Scientist: The target is an antitoxin VbhA domain-containing protein from Neomicrococcus: MTGDKFHPNIGSPVVEHTTSLEQALAMAEANEKQAKRLLDDAKKKFAAGDIPQSRLDELQRLYDTAVEDHIRTNRES

The starting binder is an antibody Fv: VH: QVQLQQPGAELVMPGASVKLSCKASGYNLIFEAMHWVKQRPGEGLEWIGEIFLVFGETNDNQKFKGKATLTVDKSSSTAYMQLSSLTSEDSAVYYCARRTILDLRSPTMDYWGQGTSVTVSS VL: DIQMTQSPSSLSASLGGKVTITCKASQDISNYLAWYQHKPGKGPRLLIHYASKLQPGIPSRFSGSGSGRDYSFSISNLEPVDIATYYCLQGWGGFTFGAGTKLELK

Predicted starting complex, target first:
Amino acid sequence: MTGDKFHPNIGSPVVEHTTSLEQALAMAEANEKQAKRLLDDAKKKFAAGDIPQSRLDELQRLYDTAVEDHIRTNRES
Amino acid sequence: QVQLQQPGAELVMPGASVKLSCKASGYNLIFEAMHWVKQRPGEGLEWIGEIFLVFGETNDNQKFKGKATLTVDKSSSTAYMQLSSLTSEDSAVYYCARRTILDLRSPTMDYWGQGTSVTVSS
Amino acid sequence: DIQMTQSPSSLSASLGGKVTITCKASQDISNYLAWYQHKPGKGPRLLIHYASKLQPGIPSRFSGSGSGRDYSFSISNLEPVDIATYYCLQGWGGFTFGAGTKLELK
């Protein structure tokens, strides 16, 4: 259950710091998953001749950046 | 709903630089790009380049290499374009426009700012 | 670079009439073609994307067609609000606007 949602406000200063790191990691995971779904769809469309190489490259770069952002965020937690 | 806010006008000196802003309000999505478009008086629209709002990746028209530099401040959802070494040829209206790549088949700039009129004084 | 040749540069037509504007690309752009309306003092408005797909809220009297290098845009049942300059935009490789077509009413 907690994997799908970030916990709401809990009234402690220490919790606020921990909550911020948990929010950042959840966002990084969500961004990576969204980027992966779009990249997979783009690969199918490229193979069908429906999008140019430049669109596929664009999504590949954004996915790679989302993965690096996720790795970086995880190291900093 | 995406809304794009640009300052209405800038008056600048020849040889100077100016930094134009485009503030997006609404959703801040990883796959949104801000485009910049130039229109000189009496002329058509000319694409300058694009920058992705979250990660700052760019794709630029080579014609504007050395003239226009695109940056983004993702914390304020604001895109910037700096124009350098201004001449009278740079006097134009400059639009920002949003493109999302969530529709992979559409090269669509679907929301536009009202434009900033840049006048390079003589 | 992909060039776009838009024709005509200007045209004049009567209320209730029909006009057609064309854009020809220097290479195949696989329907990566949009049509914009631009009125003075406002940002451009997207009418049609992917050659023929109407944006939500755009009247069906606007239409687009074509494939490969050759694309057409038509407005039927012309209204006074249609006075504007119209542009095509290719998005297959980089982004390139056509030179524009100024529409005037008689």
């Amino acid at each position: 259950m907690t994997g799908d949602k970030f916990h709401p406000n809990i009234g402690s200063p220490v919790v606020e710091h921990t909550t911020s790191l948990e929010q950042a990691l959840a966002m990084a995971e969500a961004n990576e998953k969204q980027a992966k779904r779009l990249l997979d769809d783009a690969k199918k469309k490229f193979a069908a001749g429906d999008i140019p190489q430049s669109r596929l490259d664009e999504l590949q770069r954004l996915y790679d950046t989302a993965v690096e952002d996720h790795i970086r965020t995880n190291r900093e937690s | 709903q995406v809304q794009l806010q640009q300052p209405g006008a800038e008056l600048v000196m020849p040889g100077a630089s100016v930094k134009l802003s485009c503030k997006a309000s609404g959703y801040n999505l990883i796959f949104e790009a801000m485009h910049w478009v130039k229109q000189r008086p009496g002329e058509g629209l000319e694409w300058i380049g694009e920058i992705f709002l979250v990660f700052g990746e760019t794709n630029d028209n080579q014609k504007f290499k050395g003239k226009a530099t695109l940056t983004v401040d993702k914390s304020s959802s604001t895109a910037y374009m700096q124009l350098s070494s201004l001449t009278s040829e740079d006097s134009a209206v400059y639009y920002c426009a949003r493109r999302t790549i969530l529709d992979l088949r559409s090269p669509t700039m679907d929301y536009w700012g009202q434009g900033t009129s840049v006048t390079v004084s003589s | 670079d992909i060039q776009m040749t838009q024709s005509p540069s200007s045209l004049s037509a009567s209320l209730g009439g029909k006009v057609t504007i064309t854009c020809k690309a220097s290479q195949d752009i696989s329907n990566y073609l949009a049509w914009y309306q631009h009125k003075p003092g406002k940002g451009p408005r997207l009418l049609i994307h992917y050659a023929s797909k109407l944006q939500p809220g755009i009247p069906s009297r606007f239409s687009g067609s074509g494939s490969g290098r050759d694309y057409s845009f038509s407005i039927s049942n012309l209204e006074p609000v249609d006075i504007a300059t119209y542009y095509c935009l290719q998005g297959w490789g980089g982004f390139t606007f056509g030179a524009g077509t100024k529409l005037e009413l008689k």

Where do they meet?

Colleague: On a mostly helical surface. I mark binder residues HC for heavy chain and LC for light chain, numbered sequentially along each. HC F31, HC I101 and HC L104 cover a hydrophobic patch including target L38, L59 and L62. Target R55, E58 and R61 supply charges, and LC W92 rests on a target loop at I51 and P52. All structures and binding outcomes here are computed predictions, not measurements.

Scientist: Call the best design so far the template. What do HC F52I and HC R99K do in trial 1?

Colleague: The pair is predicted to bind more weakly, so the template stays. HC F52 packs against target E58, which isoleucine only grazes. Lysine keeps the arginine's salt bridge to target E58, so lost aromatic packing is a plausible cause, though the mutations aren't separated.

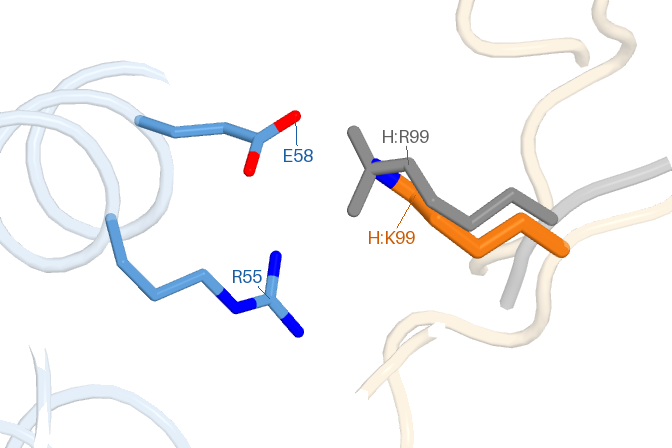
HC R99K beside target R55 and E58, with the old side chain gray, the new one orange and target residues blue. The close-ups each come from a single predicted structure, whose polar contacts are dashed; the text follows the consensus of the predictions, so the two can differ.

Scientist: And trial 2, HC I30Q with LC F95Y?

Colleague: Predicted binding is about the same, and neither is kept. Glutamine gains a hydrogen bond to target N31 but gives up isoleucine's packing on target A66. Tyrosine hydrogen-bonds to target R55, where phenylalanine has no stable contact. Gains and losses may cancel.

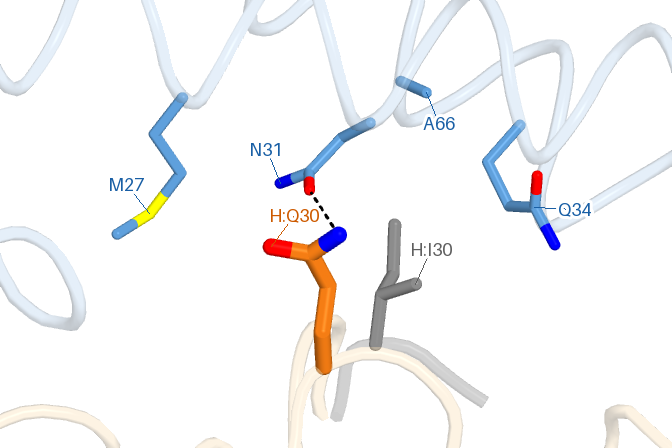
HC I30Q with target M27, N31, Q34 and A66.

Scientist: What about LC F95Y alone, in trial 3?

Colleague: It is predicted to bind much like the template, which stays. Neither ring holds a lasting contact here, so the tyrosine's hydrogen bond seems to depend on context.

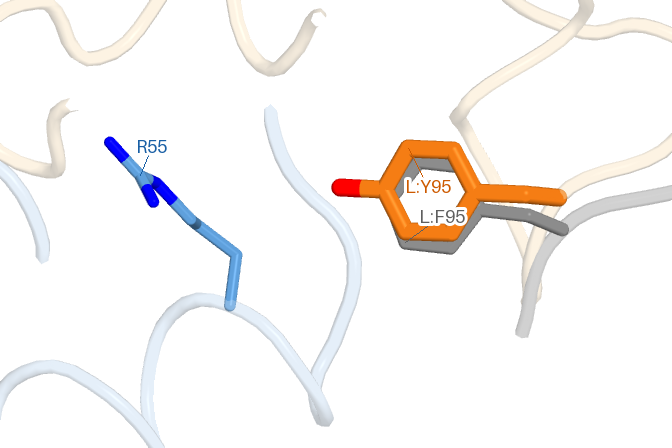
LC F95Y near target R55.

Scientist: Trial 4 is HC T100F. What happens?

Colleague: Binding is predicted to weaken, and the mutation is dropped. Neither side chain engages the target steadily, but HC F31 loses target L38 and HC L104 loses target D41. The bulky ring may disturb neighboring loops.

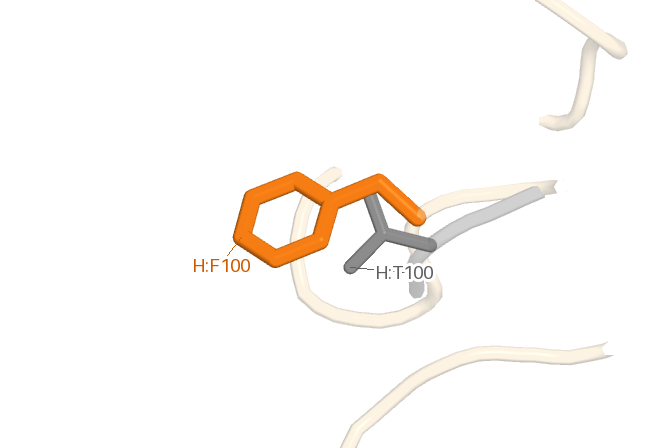
HC T100F, with no target residue close enough to draw.

Scientist: How about HC F55K, HC R105S and LC F95Y in trial 5?

Colleague: This design is predicted to bind more tightly and becomes the template. Lysine keeps phenylalanine's packing on target T65 and adds a salt bridge to target E68, a good use of a hydrocarbon stem with a charged tip. Serine removes arginine's glancing contacts with target K45 and D50, and tyrosine hydrogen-bonds to target R55. The salt bridge is an appealing explanation, but it isn't isolated.

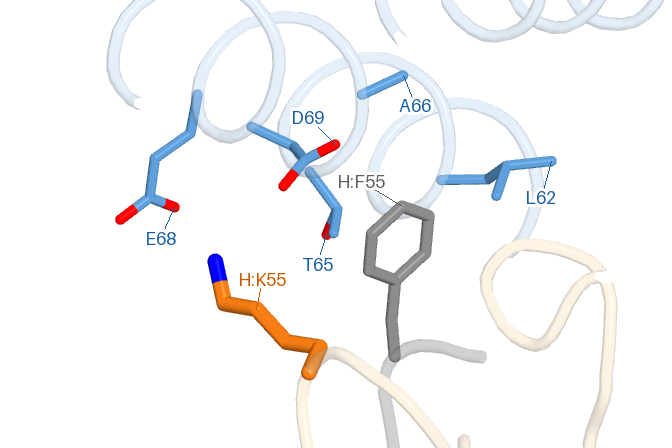
HC F55K with target L62, T65, A66, E68 and D69.

Scientist: Trial 6 pairs LC W92Y with LC Y95F. How does it compare?

Colleague: It is predicted to bind more weakly, so both are discarded. The smaller ring at LC 92 keeps target I51 and P52 but loses target D50, and removing the LC 95 hydroxyl removes the hydrogen bond to target R55. Either loss could matter.

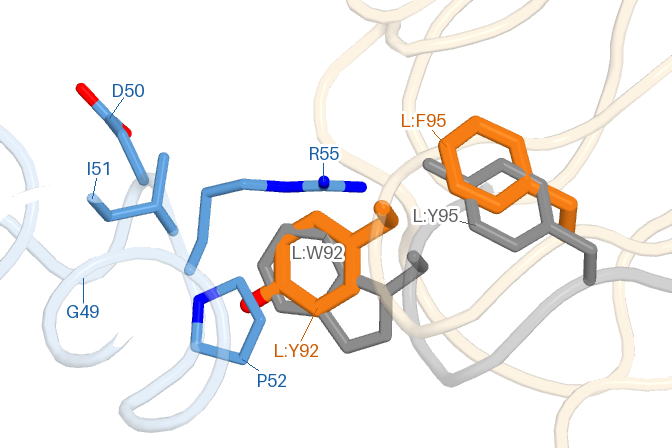
LC W92Y and LC Y95F with target D50, I51, P52 and R55.

Scientist: And HC N28T, HC I30L and HC F31I in trial 7?

Colleague: Predicted binding is far weaker, and the template stands. There, HC N28 hydrogen-bonds to target N31, HC I30 lies against target N31, T65 and A66, and HC F31 spans target N31, Q34, A35, L38 and L62. The variant can't be placed reliably, so its contacts are unknown. This loop may need particular shapes as well as hydrophobicity.

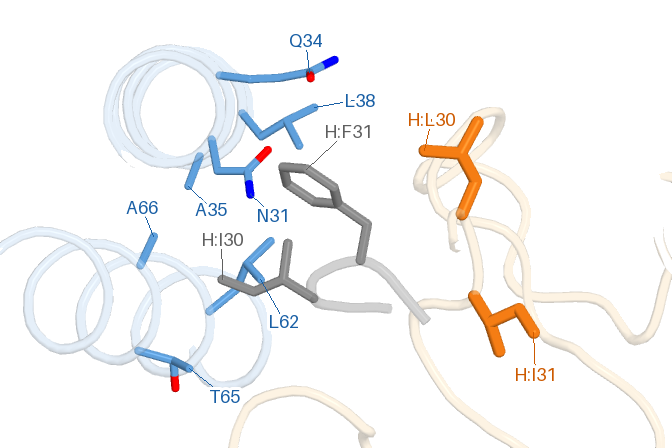
HC F31I and HC I30L overlaid on the template's pose, near target N31, L38, L62 and A66.

Scientist: What does HC R99L do in trial 8?

Colleague: The variant is predicted to bind far more weakly and is rejected. No trustworthy pose emerges, but leucine cannot replace arginine's salt bridge to target E58. That pairing probably outweighs any repulsion from nearby target R55.

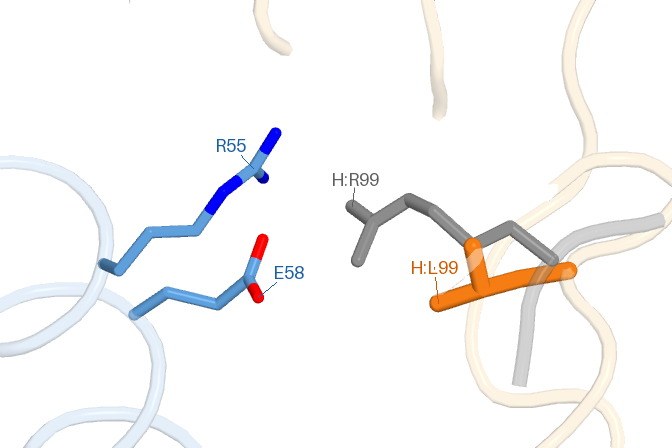
HC R99L overlaid on the template's pose, with target R55 and E58.

Scientist: And trial 9, HC L102T?

Colleague: Tighter binding is predicted, so it carries forward. Leucine packs against target Q34, whereas threonine just brushes target Q34 and L38. Next door, HC I101 trades target L59 for target E58. A smaller, more polar residue may let the loop settle, but the contacts don't clearly explain the gain.

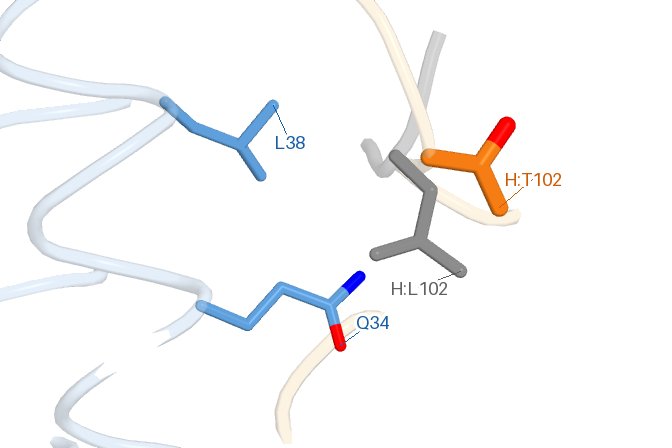
HC L102T beside target Q34 and L38.

Scientist: Trial 10 combines HC I30M, HC D103M and LC W92M. What follows?

Colleague: Together they are predicted to bind far more weakly, and none is retained. HC M30 swaps target T65 for target L62. HC M103 makes a backbone hydrogen bond to target R55, where aspartate only skims target L38. LC M92 keeps just target P52 of tryptophan's loop contacts, and LC Y95 loses its hydrogen bond. Those light chain losses may contribute.

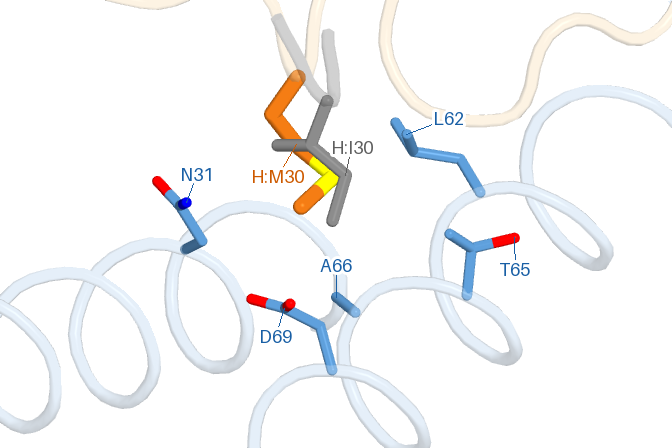
HC I30M with target N31, L62, T65, A66 and D69.

Scientist: What about HC F52L and HC I101T in trial 11?

Colleague: The prediction is weaker binding, leaving the template unchanged. Leucine preserves the packing on target E58. Threonine keeps target L62 and gains a backbone hydrogen bond to target R55, but loses isoleucine's contact with target E58, while HC F31 comes off target L62. Smaller side chains may cover this patch less well.

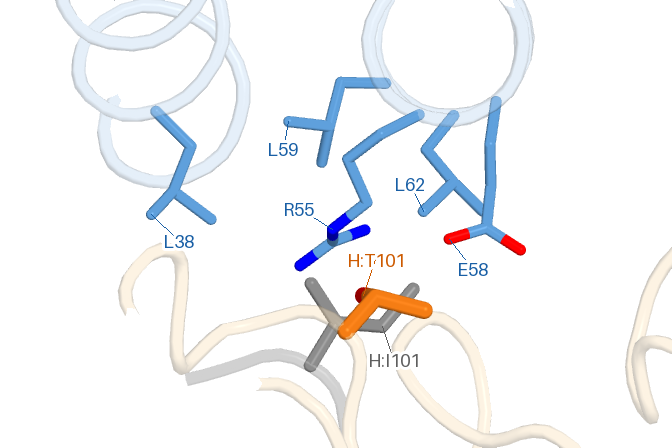
HC I101T with target L38, R55, E58, L59 and L62.

Scientist: And HC A33F with HC P107T, trial 12?

Colleague: This pair is predicted to bind more tightly and joins the template. Phenylalanine reaches target E58, where alanine has no stable contact, and threonine packs against target R55 as proline does. HC F52 moves from target E58 to target L62 and T65, and HC I101 regains target L59, though HC F31 and HC L104 lose some packing. The added ring may fill a gap, but either mutation could contribute.

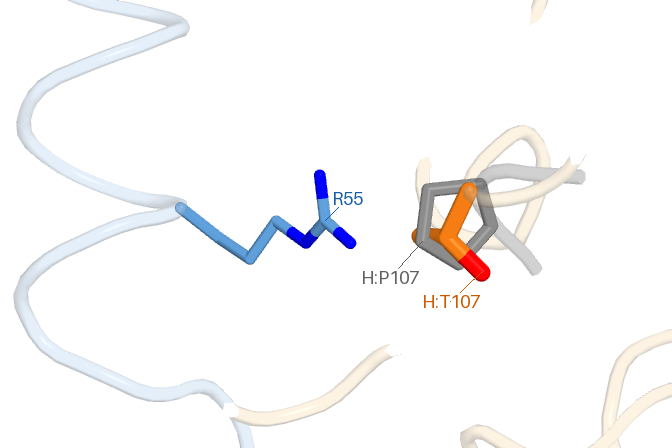
HC P107T beside target R55.

Scientist: How does LC Y95K fare in trial 13?

Colleague: Modelled binding is far weaker, so tyrosine stays. Its hydrogen bond to target R55 disappears, and lysine finds no steady partner. Target R55 instead engages HC D103 and the HC I101 backbone, perhaps pushed away by the new positive charge.

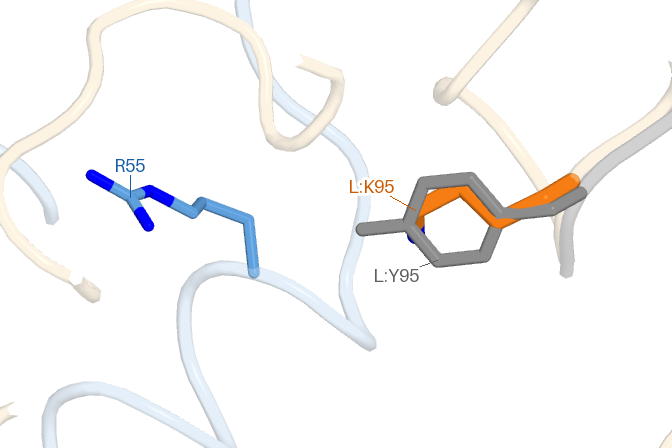
LC Y95K near target R55.

Scientist: What about LC W92Y alone, in trial 14?

Colleague: Predicted binding is essentially unchanged, and tryptophan remains. Tyrosine loses target D50 but still covers target I51 and P52, which seems sufficient. That points toward LC Y95F as the cost in trial 6, although the templates differ and the hydroxyl makes little difference in trial 3.

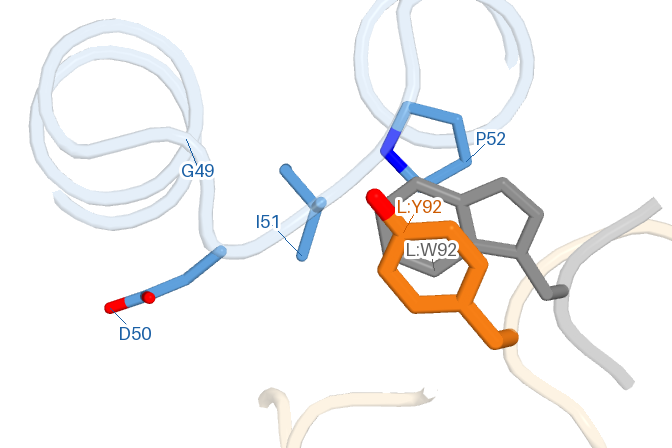
LC W92Y with target G49, D50, I51 and P52.

Scientist: Trial 15 has HC V54A and LC G91S. What is the result?

Colleague: The design is predicted to bind more tightly, and both are adopted. Alanine, like valine, only grazes target T65, and serine keeps glycine's backbone hydrogen bond to target R55. HC F31 recovers target L38, but the mutated residues' own contacts don't explain the improvement.

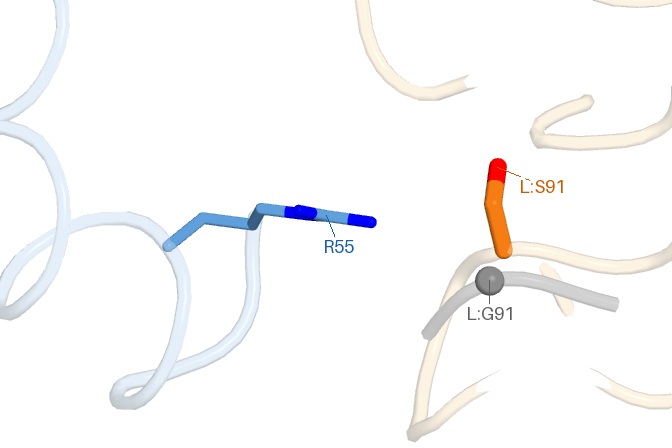
LC G91S beside target R55.

Scientist: And trial 16, HC F52V with HC R99N?

Colleague: Weaker binding is expected, so the template holds. Valine loses the ring's packing on target T65 and scarcely reaches target L62. The short, neutral asparagine loses the salt bridge to target E58. HC F31 and HC I101 also leave target L62, suggesting a wider loosening.

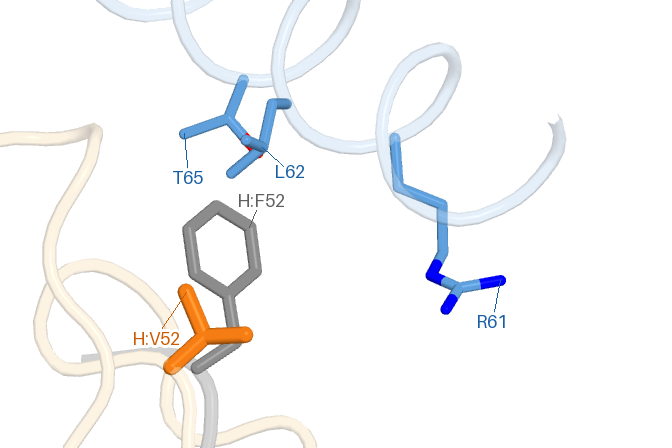
HC F52V with target R61, L62 and T65.

Scientist: What do HC F31Y, HC I101F and LC S91A do in trial 17?

Colleague: This variant is predicted to bind far more weakly and is set aside. HC F101 and LC A91 keep their predecessors' contacts, but HC Y31 leaves target Q34, A35 and L38, reaches target F6, T65 and A66, and hydrogen-bonds to target D69. The pose shifts, and HC N28 and HC I30 lose contacts. Satisfying the hydroxyl may pull the loop out of place, though that mutation isn't tested alone.

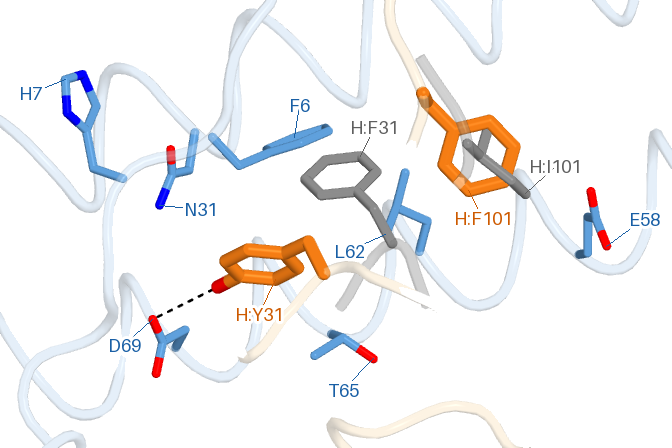
HC F31Y and HC I101F with target F6, N31, E58, L62, T65 and D69.

Scientist: And HC F31L, HC L104Y and LC W92D in trial 18?

Colleague: Binding is predicted to be much weaker, and none carries forward. HC L31 retains only target Q34 from the ring's broad footprint. HC Y104 keeps target K45 but trades target D41 and A42 for target I51. LC D92 loses tryptophan's hold on the target loop. Poorer packing in several places probably adds up.

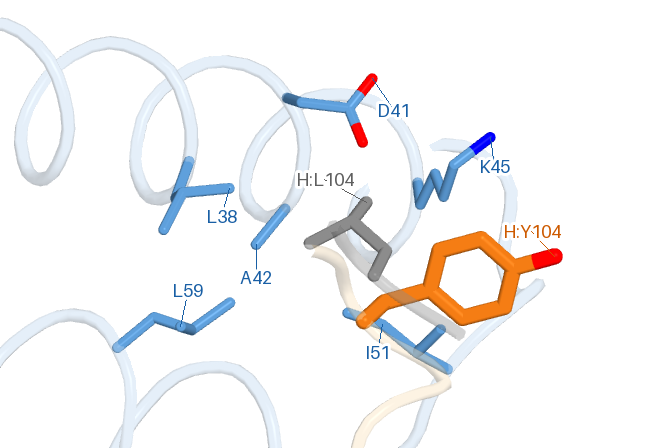
HC L104Y with target L38, D41, A42, K45, I51 and L59.

Scientist: Which design is best overall?

Colleague: The template from trial 15, predicted to bind far more tightly than the start, with a confidently modelled interface. It carries HC A33F, V54A, F55K, L102T, R105S and P107T, plus LC G91S and F95Y: VH: QVQLQQPGAELVMPGASVKLSCKASGYNLIFEFMHWVKQRPGEGLEWIGEIFLAKGETNDNQKFKGKATLTVDKSSSTAYMQLSSLTSEDSAVYYCARRTITDLSSTTMDYWGQGTSVTVSS VL: DIQMTQSPSSLSASLGGKVTITCKASQDISNYLAWYQHKPGKGPRLLIHYASKLQPGIPSRFSGSGSGRDYSFSISNLEPVDIATYYCLQSWGGYTFGAGTKLELK

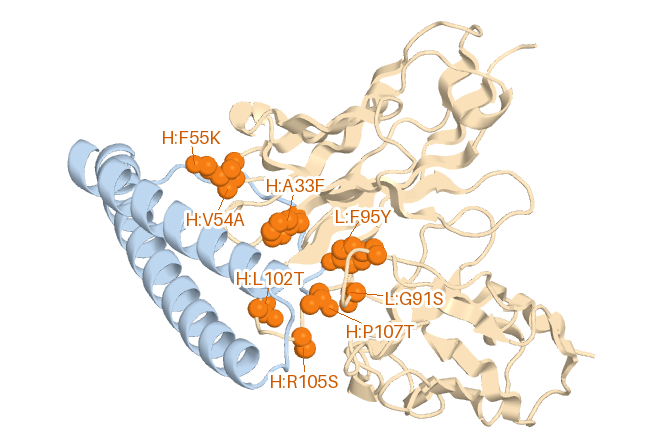
The whole final complex, with the target pale blue, the binder pale orange and side chains that differ from the start as orange spheres.

Scientist: So what does this target want from a binder?

Colleague: The predictions favor closely fitted hydrophobic cover over its helices: phenylalanines at HC 31, 33 and 52 and isoleucine at HC 101 around target L62, flanked by HC I30 and HC L104. They favor positive side chains at HC 99 for target E58 and at HC 55 for target E68. Target R55 suits a tyrosine hydroxyl at LC 95 and a backbone hydrogen bond from LC 91, while the target loop accepts tryptophan or tyrosine at LC 92. Many of these preferences come from combined mutations, so they remain inferences.

Single mutations give the clearest advice: prefer threonine to leucine at HC 102, and avoid leucine at HC 99, phenylalanine at HC 100 and lysine at LC 95. More tentatively, the predictions argue against replacing HC F31, shrinking HC F52 or giving up the aromatic ring at LC 92.